# Editing a minibinder against SixA

How can a small protein grip a surface that mixes greasy side chains, opposite charges and an exposed strand edge? That is the problem at this site on SixA, a phosphohistidine phosphatase from Planctomycetota. Nonpolar groups favor burial, while charges and backbone groups need partners to replace the water they lose.

Target sequence: MRLLLIRHARAASSHHLPDAERPLTAEGRSEFERVARVVIDNGVTPGFIFYSPARRTTETASILAAVSGLPAHALDIAPWLALGSGCEEVLPRLAQLPSEVTALVGHEPIMSSLTSMLTGSGRLSFSPGTSACLEFDRKIEVGQGRLLWLLEPR

Starting binder: MIPEHARRTVAAFERLFGSEAEVRVDDEGVVIIEVEDLKALSGEPRRYTIFLAPPDSRRPPERFSL

This is the structural model for those sequences.
Amino acid sequence: MRLLLIRHARAASSHHLPDAERPLTAEGRSEFERVARVVIDNGVTPGFIFYSPARRTTETASILAAVSGLPAHALDIAPWLALGSGCEEVLPRLAQLPSEVTALVGHEPIMSSLTSMLTGSGRLSFSPGTSACLEFDRKIEVGQGRLLWLLEPR
Amino acid sequence: MIPEHARRTVAAFERLFGSEAEVRVDDEGVVIIEVEDLKALSGEPRRYTIFLAPPDSRRPPERFSL
């Protein structure tokens, strides 16, 4: 079983918009299309995508779905990934995932916190558009994940 | 020499970006694959880096600890 943990791509400033309405920049979209293509070409095609209820995470998830060839019913909005959520809100949701390869599209610090907690690694830093691939033998459990790779745009 | 477990990823990078990937292995066995995307919208090259854990690793490499 594999879990993709993804921080949303680069988003526009919030000076003129509510935070939840900030869109991706053109650069952020282009960068994440490349990230998504590498993920797929590296043999990790998601069968389902959960994403935070923000525009930037929705748009990031939509790019991943398009590159992956996923239908609309393979994506679901996940309030438990919202900005300000902690690992305690996320972990129970990982008990029954809909696919052998599931992607979570969210924010910092939760993406780095989840990665560290699930693998037992030290705290990583997710720049915008970063993807981590975790592997588990049967089910997702704290400390039992192997961090297979980390892909970051710089 | 490209480690066997990294060959698919190197090929994916080089095909996607159309340029040669830089490959190195650190003292923990982490494979570091890096490519420069000369087609970036900003007009400045963008760099994409992937860190691959060793295939037999039972503990996370220290490189992943920040």
């Amino acid at each position: 079983m594999r879990l993709l943990l993804i921080r949303h791509a680069r988003a526009a400033s919030s000076h003129h918009l509510p935070d939840a309405e900030r869109p991706l920049t053109a650069e952020g979209r282009s960068e994440f299309e490349r990230v998504a293509r590498v993920v797929i070409d590296n043999g990790v095609t998601p069968g389902f995508i959960f994403y935070s209820p923000a525009r930037r995470t929705t748009e990031t998830a939509s790019i991943l779905a398009a590159v992956s060839g996923l239908p609309a019913h393979a994506l679901d909005i996940a309030p438990w990934l919202a900005l300000g959520s902690g690992c305690e809100e996320v972990l129970p949701r990982l008990a029954q995932l809909p696919s052998e390869v599931t992607a979570l599209v969210g924010h910092e610090p939760i993406m780095s916190s989840l990665t560290s907690m699930l693998t037992g690694s030290g705290r990583l830093s997710f720049s915008p558009g970063t993807s981590a691939c975790l592997e588990f033998d049967r089910k997702i459990e704290v400390g039992q994940g192997r961090l297979l790779w980390l892909l970051e745009p710089r | 020499m490209i480690p066997e477990h990294a060959r698919r990823t190197v090929a994916a990078f080089e095909r996607l970006f159309g340029s040669e990937a830089e490959v190195r292995v650190d003292d923990e066995g982490v494979v570091i694959i890096e490519v420069e995307d000369l087609k970036a919208l900003s007009g400045e090259p963008r760099r994409y880096t992937i860190f691959l854990a060793p295939p037999d690793s039972r503990r996370p490499p220290e490189r992943f600890s920040l």

All structures and outcomes here come from computer prediction, with nothing measured at the bench. Each step edits the binder and is compared with the current lead, the best design so far.

## Step 1: R8→Y, T9→Q, F17→G

Problem: In the binder's first helix, R8 hydrogen-bonds to target D41's backbone, T9 bonds to target N42, and F17 rests against target R34. What happens when all three change?

Solution: The variant ranks far worse, with no reliable placement on the target. Lost hydrogen bonds or a glycine-loosened helix could be responsible.

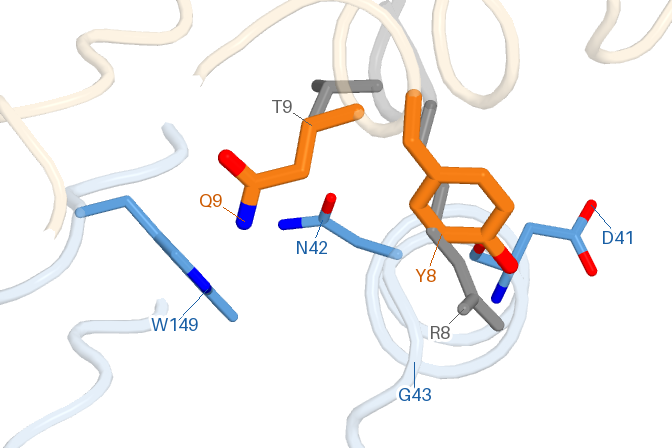
R8→Y and T9→Q, overlaid on the earlier pose near target D41 and N42, with old side chains gray, new ones orange and target residues blue. The close-ups each come from a single predicted structure, whose polar contacts are dashed; the text follows the consensus of the predictions, so the two can differ.

## Step 2: R47→H, F64→Y

Problem: R47, in the binder's third strand, pairs backbones with target R154. Loop residue F64 touches target L124 and L147. How do histidine and tyrosine compare?

Solution: This design is expected to be a much weaker binder. Its position is uncertain, so contacts cannot explain why.

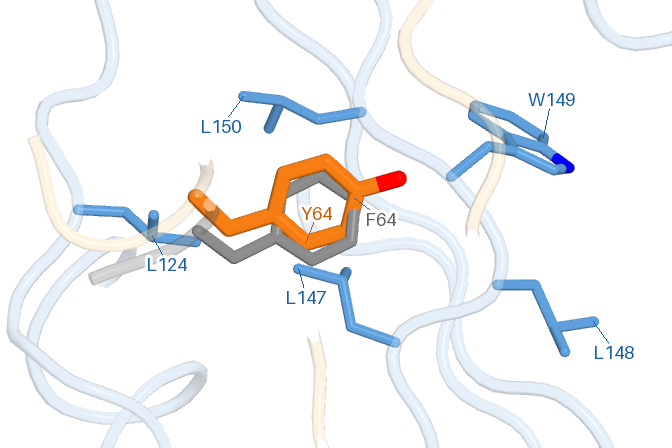
F64→Y beside target L124 and L147.

## Step 3: F17→M, D37→S

Problem: F17 and loop residue D37 both touch target R34, the aspartate through a salt bridge. What do methionine and serine do here?

Solution: They rank far worse, and no trustworthy pose emerges. Removing both ring and charge may leave R34 poorly held.

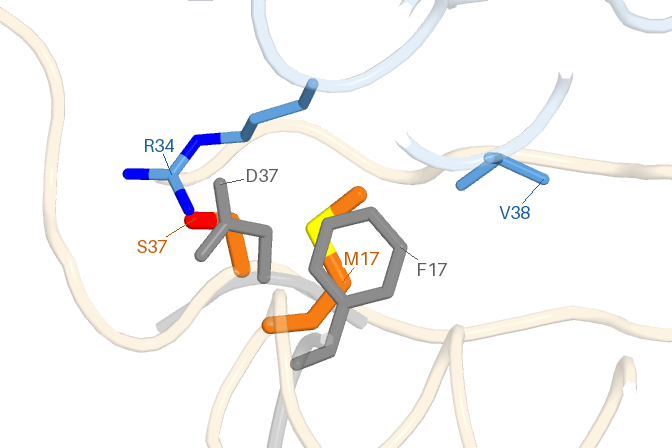
F17→M and D37→S near target R34 and V38.

## Step 4: F17→A, R46→Q

Problem: F17 covers target R34. Loop residue R46 forms a salt bridge with target E31 and bonds to R154's backbone, though it sits near the target's positive R10. What follows from shortening both?

Solution: A weaker binder is expected. A17 makes no lasting contact, and Q46 merely leans on E31. The helix also loses contacts with target R37, D41 and N42, suggesting a looser fit.

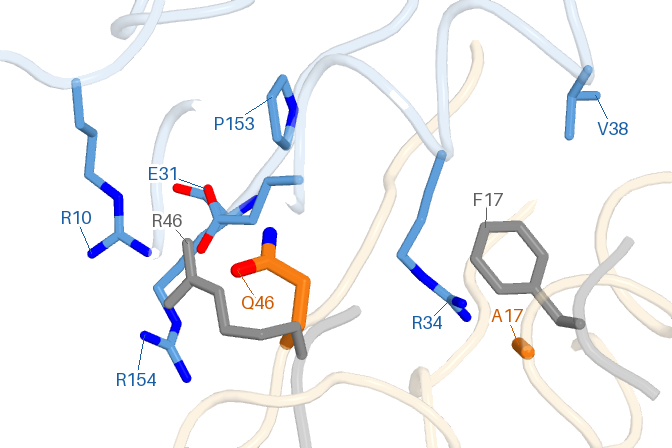
R46→Q and F17→A with target E31, R34 and R154.

## Step 5: K39→R, Y48→R, F64→R

Problem: Loop residue K39 has no steady partner, strand residue Y48 touches target E31, R34, V35 and P153, and F64 meets target leucines. How do three arginines fare?

Solution: Far worse, with no dependable pose. Added positive charge plausibly suits neither the nonpolar patches nor the nearby target arginines.

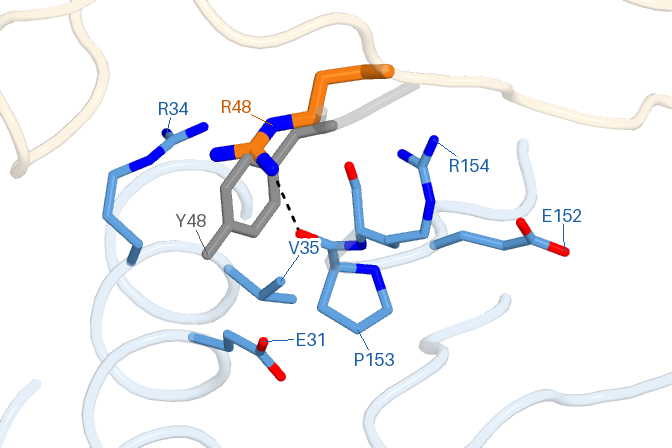
Y48→R among target E31, R34, V35 and P153.

## Step 6: A12→N, R47→I

Problem: Helix residue A12 touches target D41, and R47 pairs with target R154. What does trading these side chains do?

Solution: The ranking is about the same. N12 still touches D41, and I47 keeps the pairing, as one might expect of a bond made by backbone atoms.

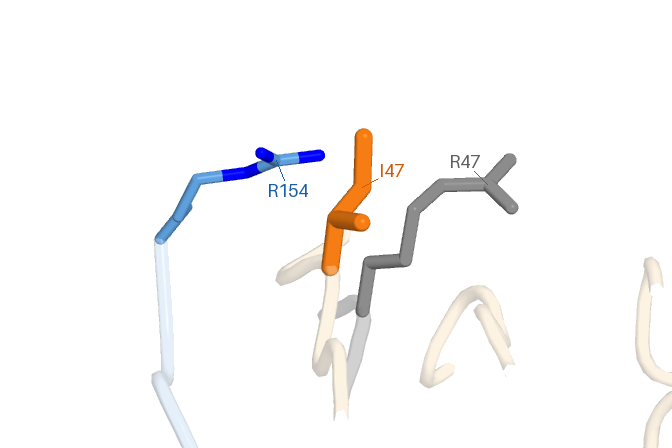
R47→I next to target R154.

## Step 7: L16→E, A53→F

Problem: Helix residue L16 lies against target R37 and V38. A53, just past the third strand, touches target L148 and pairs with its backbone. What do a charge and a ring bring?

Solution: The design is expected to be a stronger binder and becomes the current lead. E16 keeps the packing and adds a salt bridge to R37, despite the negative D41 nearby. F53 retains the backbone bond and spreads across target L147 through L150. Either charge pairing or nonpolar burial could account for the gain.

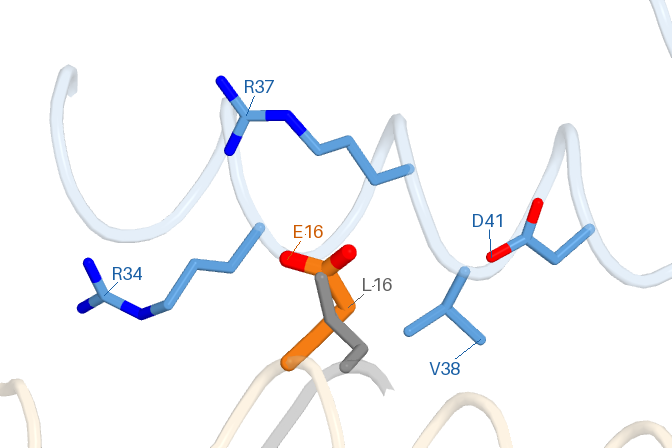
L16→E with target R37, V38 and D41.

## Step 8: R8→F, F17→Q

Problem: R8 bonds to target D41's backbone, and F17 contacts target R34. What if the helix gains a ring at one position and loses it at the other?

Solution: It ranks far worse. F8 only grazes target N42, Q17 finds no stable partner, and binder E16 loses its salt bridge. The helix appears less securely seated.

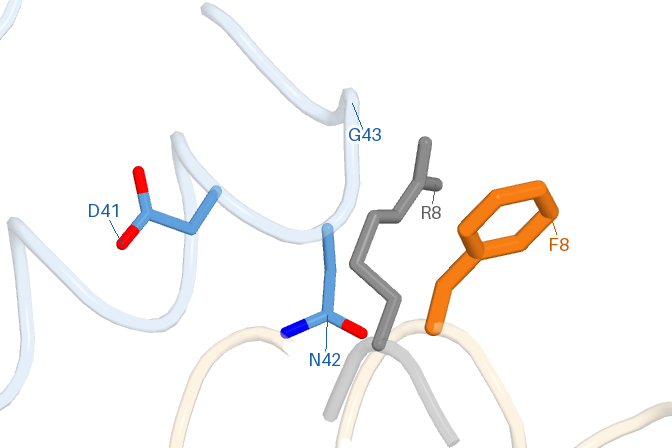
R8→F near target D41 and N42.

## Step 9: R15→L, R47→K

Problem: Helix residue R15 forms a salt bridge with target D41, while R47 pairs with target R154. How do leucine and lysine compare?

Solution: Predicted binding is essentially unchanged. L15 hardly reaches D41, and K47 preserves the pairing. Binder E16 gains a salt bridge to target R34, which may offset the one lost.

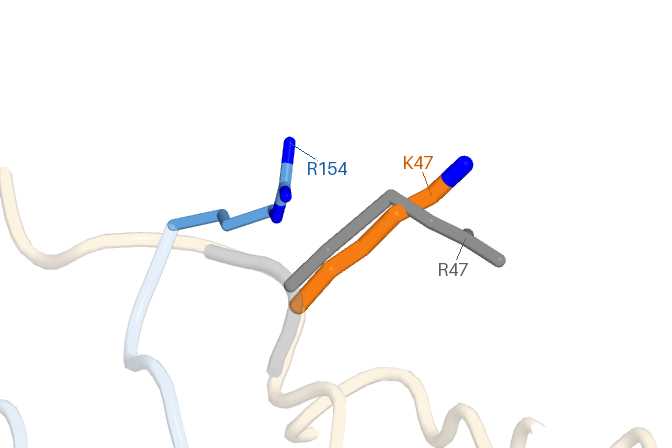
R47→K beside target R154.

## Step 10: T49→A, L52→Y, F64→S

Problem: On the strand, T49 pairs backbones with target E152 and L52 touches target W149. F64 now contacts target G122 and L124. What results from changing all three?

Solution: The variant ranks level with the current lead. A49 keeps its pairing and touches target R154, Y52 stays on W149 and adds a hydrogen bond to target N42, and S64 lets go. F64's contacts seem dispensable here, unless the new ones compensate.

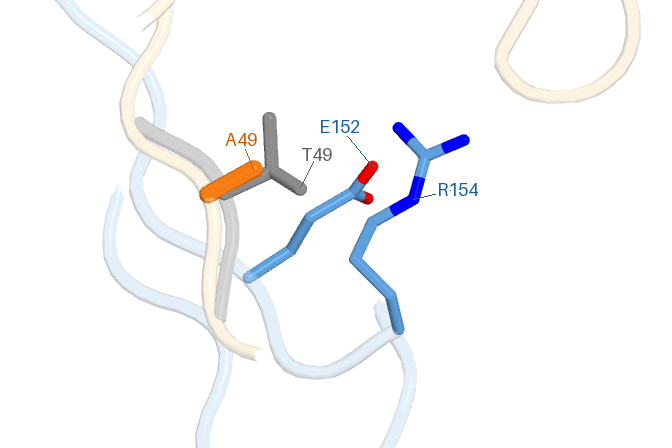
T49→A with target E152 and R154.

## Step 11: F17→M, R47→K, L52→R

Problem: These residues meet target R34, R154 and W149, respectively. How does the interface respond to the combination?

Solution: A much weaker binder is expected. The pose shifts, R52 leaves W149 for target L148, and binder E16 loses its bridge to target R37. M17 and K47 keep their partners. Since step 9 tolerated K47, suspicion falls on the lost ring at 17 or the new charge at 52.

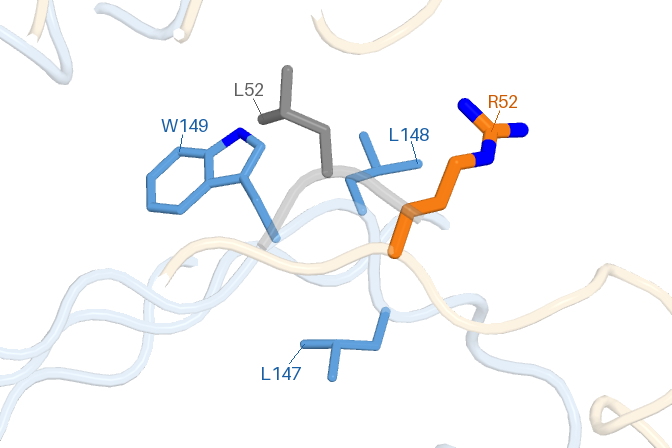
L52→R near target L148 and W149.

## Step 12: E16→Y, F17→Y, L66→I

Problem: E16 bridges to target R37, F17 touches target R34, and the terminal L66 touches target G122. What do two tyrosines and an isoleucine offer?

Solution: The design ranks worse. Y16 hydrogen-bonds to target D41, Y17 reaches both R34 and target V38, and I66 disengages. The new contacts may not repay the lost salt bridge.

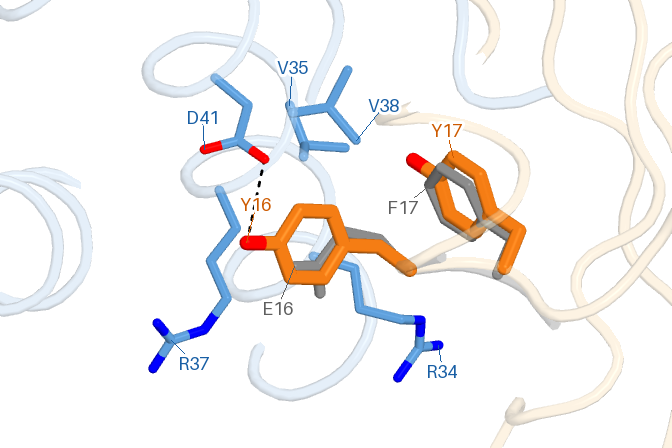
E16→Y and F17→Y facing target R34, R37, V38 and D41.

## Step 13: D37→S, P55→Q

Problem: D37 forms a salt bridge with target R34, and loop residue P55 brushes target R146. What happens with neutral, polar replacements?

Solution: The ranking hardly moves. S37 gives up the bridge, and Q55 settles against target L148. This hints that F17→M was the costlier edit in step 3, although the backgrounds differ.

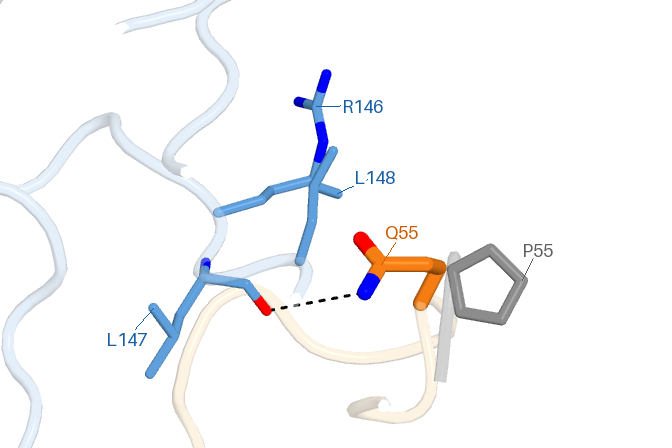
P55→Q beside target R146 and L148.

## Step 14: A12→N, F13→L

Problem: A12 touches target D41, and its helix neighbor F13 contacts target V38 and L151. What comes of enlarging one and shrinking the other?

Solution: The pair ranks better and becomes the current lead. N12 hydrogen-bonds to D41's backbone, while L13 keeps only V38. Asparagine made no such bond in step 6, so the smaller neighbor may let the helix settle differently, but neither edit is tested alone.

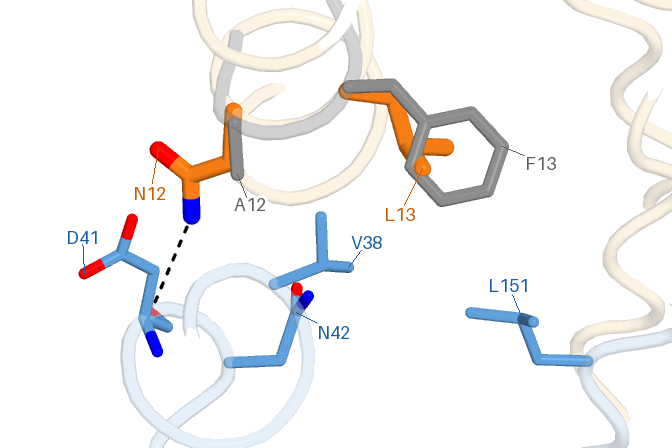
A12→N and F13→L with target V38, D41 and L151.

## Step 15: E34→D, L41→P, F53→Q

Problem: E34, on the binder's second strand, skims target R154. Loop residue L41 touches target A26, E27 and S30, with a backbone bond to E27. F53 covers target L147 through L150. How do the replacements fare?

Solution: They are expected to make a far weaker binder. D34 loses contact, P41 keeps only S30, and Q53 packs against L147 alone, though its backbone bond survives. Reduced nonpolar packing is a likely cause, and proline also lacks a backbone hydrogen to donate.

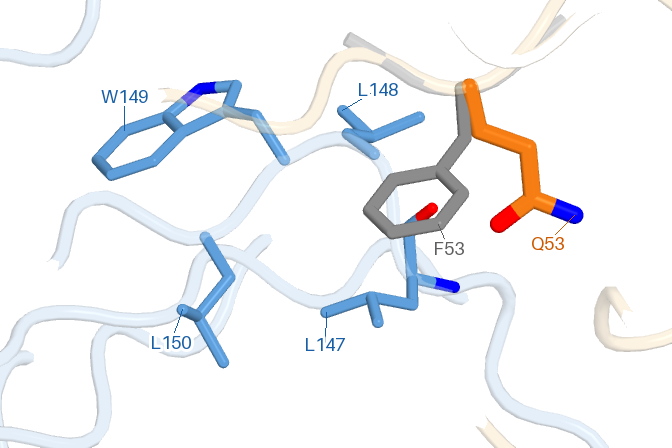
F53→Q alongside target L147 through L150.

## Step 16: Y48→L, I50→M, S57→I

Problem: On the strand, Y48 now touches target V35, L151 and P153, and I50 touches L151. Loop residue S57 scarcely reaches target R146. What does this aliphatic set do?

Solution: It ranks better and takes over as the current lead. L48 keeps L151 and P153, M50 spans L151 and target W149, and I57 has no steady partner. Binder F17 now reaches V35, perhaps using room the tyrosine vacated.

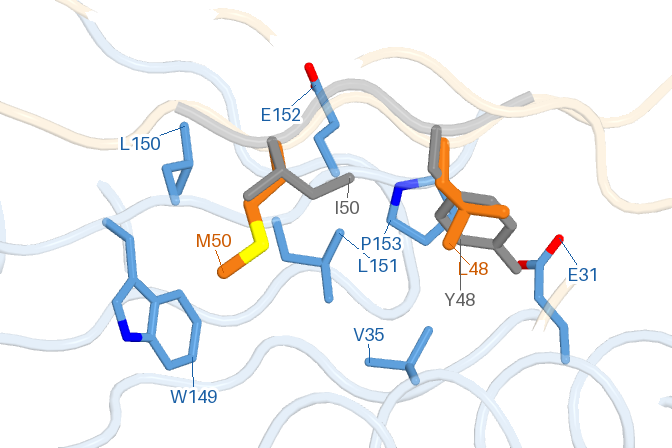
Y48→L and I50→M near target V35, W149, L151 and P153.

## Step 17: F17→K, F53→N, R63→H

Problem: F17 now contacts target R34, V35 and V38, F53 lies on target L147 through W149, and loop residue R63 has no regular partner. What follows from these polar substitutions?

Solution: The variant ranks far worse and cannot be placed reliably. Losing both rings probably removes too much nonpolar packing, and lysine would face the positive R34.

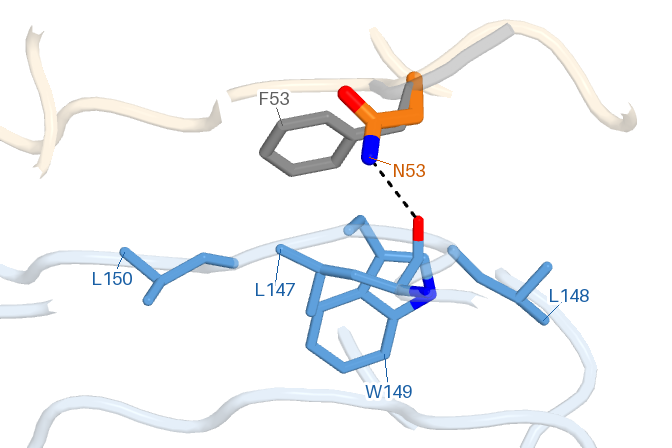
F53→N by target L147, L148 and W149.

## Step 18: L41→S, R46→A

Problem: L41 rests on target A26, E27 and S30. R46 bridges to target E31, touches target R10 and bonds to R154's backbone. What do small side chains do in this loop?

Solution: The expected binding is much weaker. S41 only just reaches E27, and A46 only just reaches E31. As in steps 4 and 15, shortening these residues may cost the loop its hold.

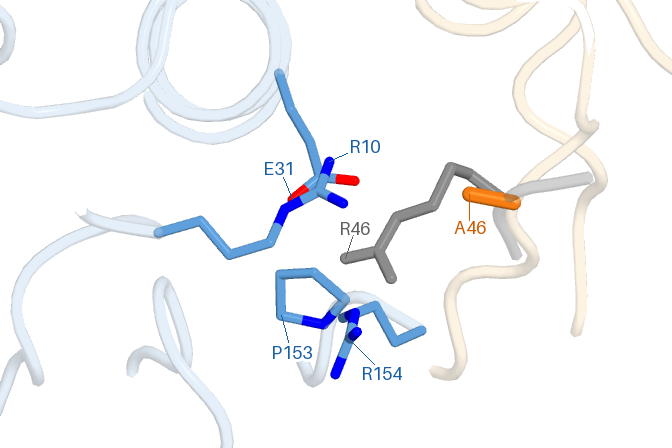
R46→A with target R10, E31 and R154.

## What this target wants from a binder

The best design comes from step 16 and carries A12→N, F13→L, L16→E, Y48→L, I50→M, A53→F and S57→I. It ranks far better than the start, with a confidently predicted interface.

Final binder: MIPEHARRTVANLEREFGSEAEVRVDDEGVVIIEVEDLKALSGEPRRLTMFLFPPDIRRPPERFSL

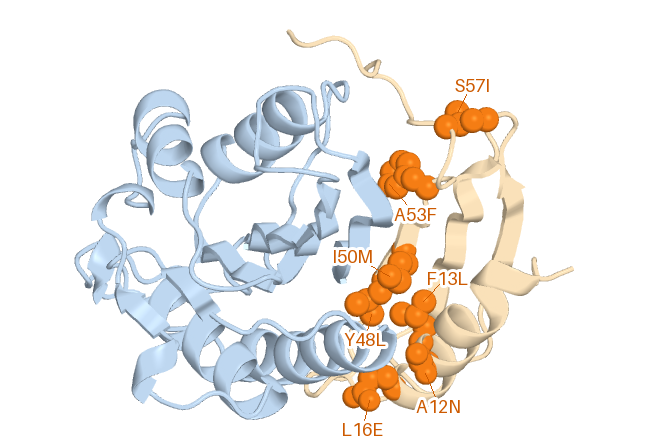
The final complex, with the target pale blue, the binder pale orange and side chains changed from the start as orange spheres.

Because edits always came in groups, individual preferences remain inferences. The predictions favor a binder strand, positions 47 to 53, that pairs backbones with target R154, E152, L150 and L148. Positions 47 and 49 allow some variety. Leucine at 48, methionine at 50 and phenylalanine at 53 suit the target's nonpolar stretch from L147 to P153, and leucine or tyrosine at 52 suits W149.

On the binder's helix, they favor asparagine at 12 for target D41's backbone, leucine at 13 for V38, glutamate at 16 for R37, and phenylalanine at 17 across R34, V35 and V38. In the loop, they favor keeping L41 against target E27 and S30, and R46 paired with target E31.

The predictions discourage replacing F17, since every variant that did so ranked worse. They also weigh against polar residues at 53, arginine at 48 or 52, aromatic residues at 8, and smaller side chains at 41 or 46.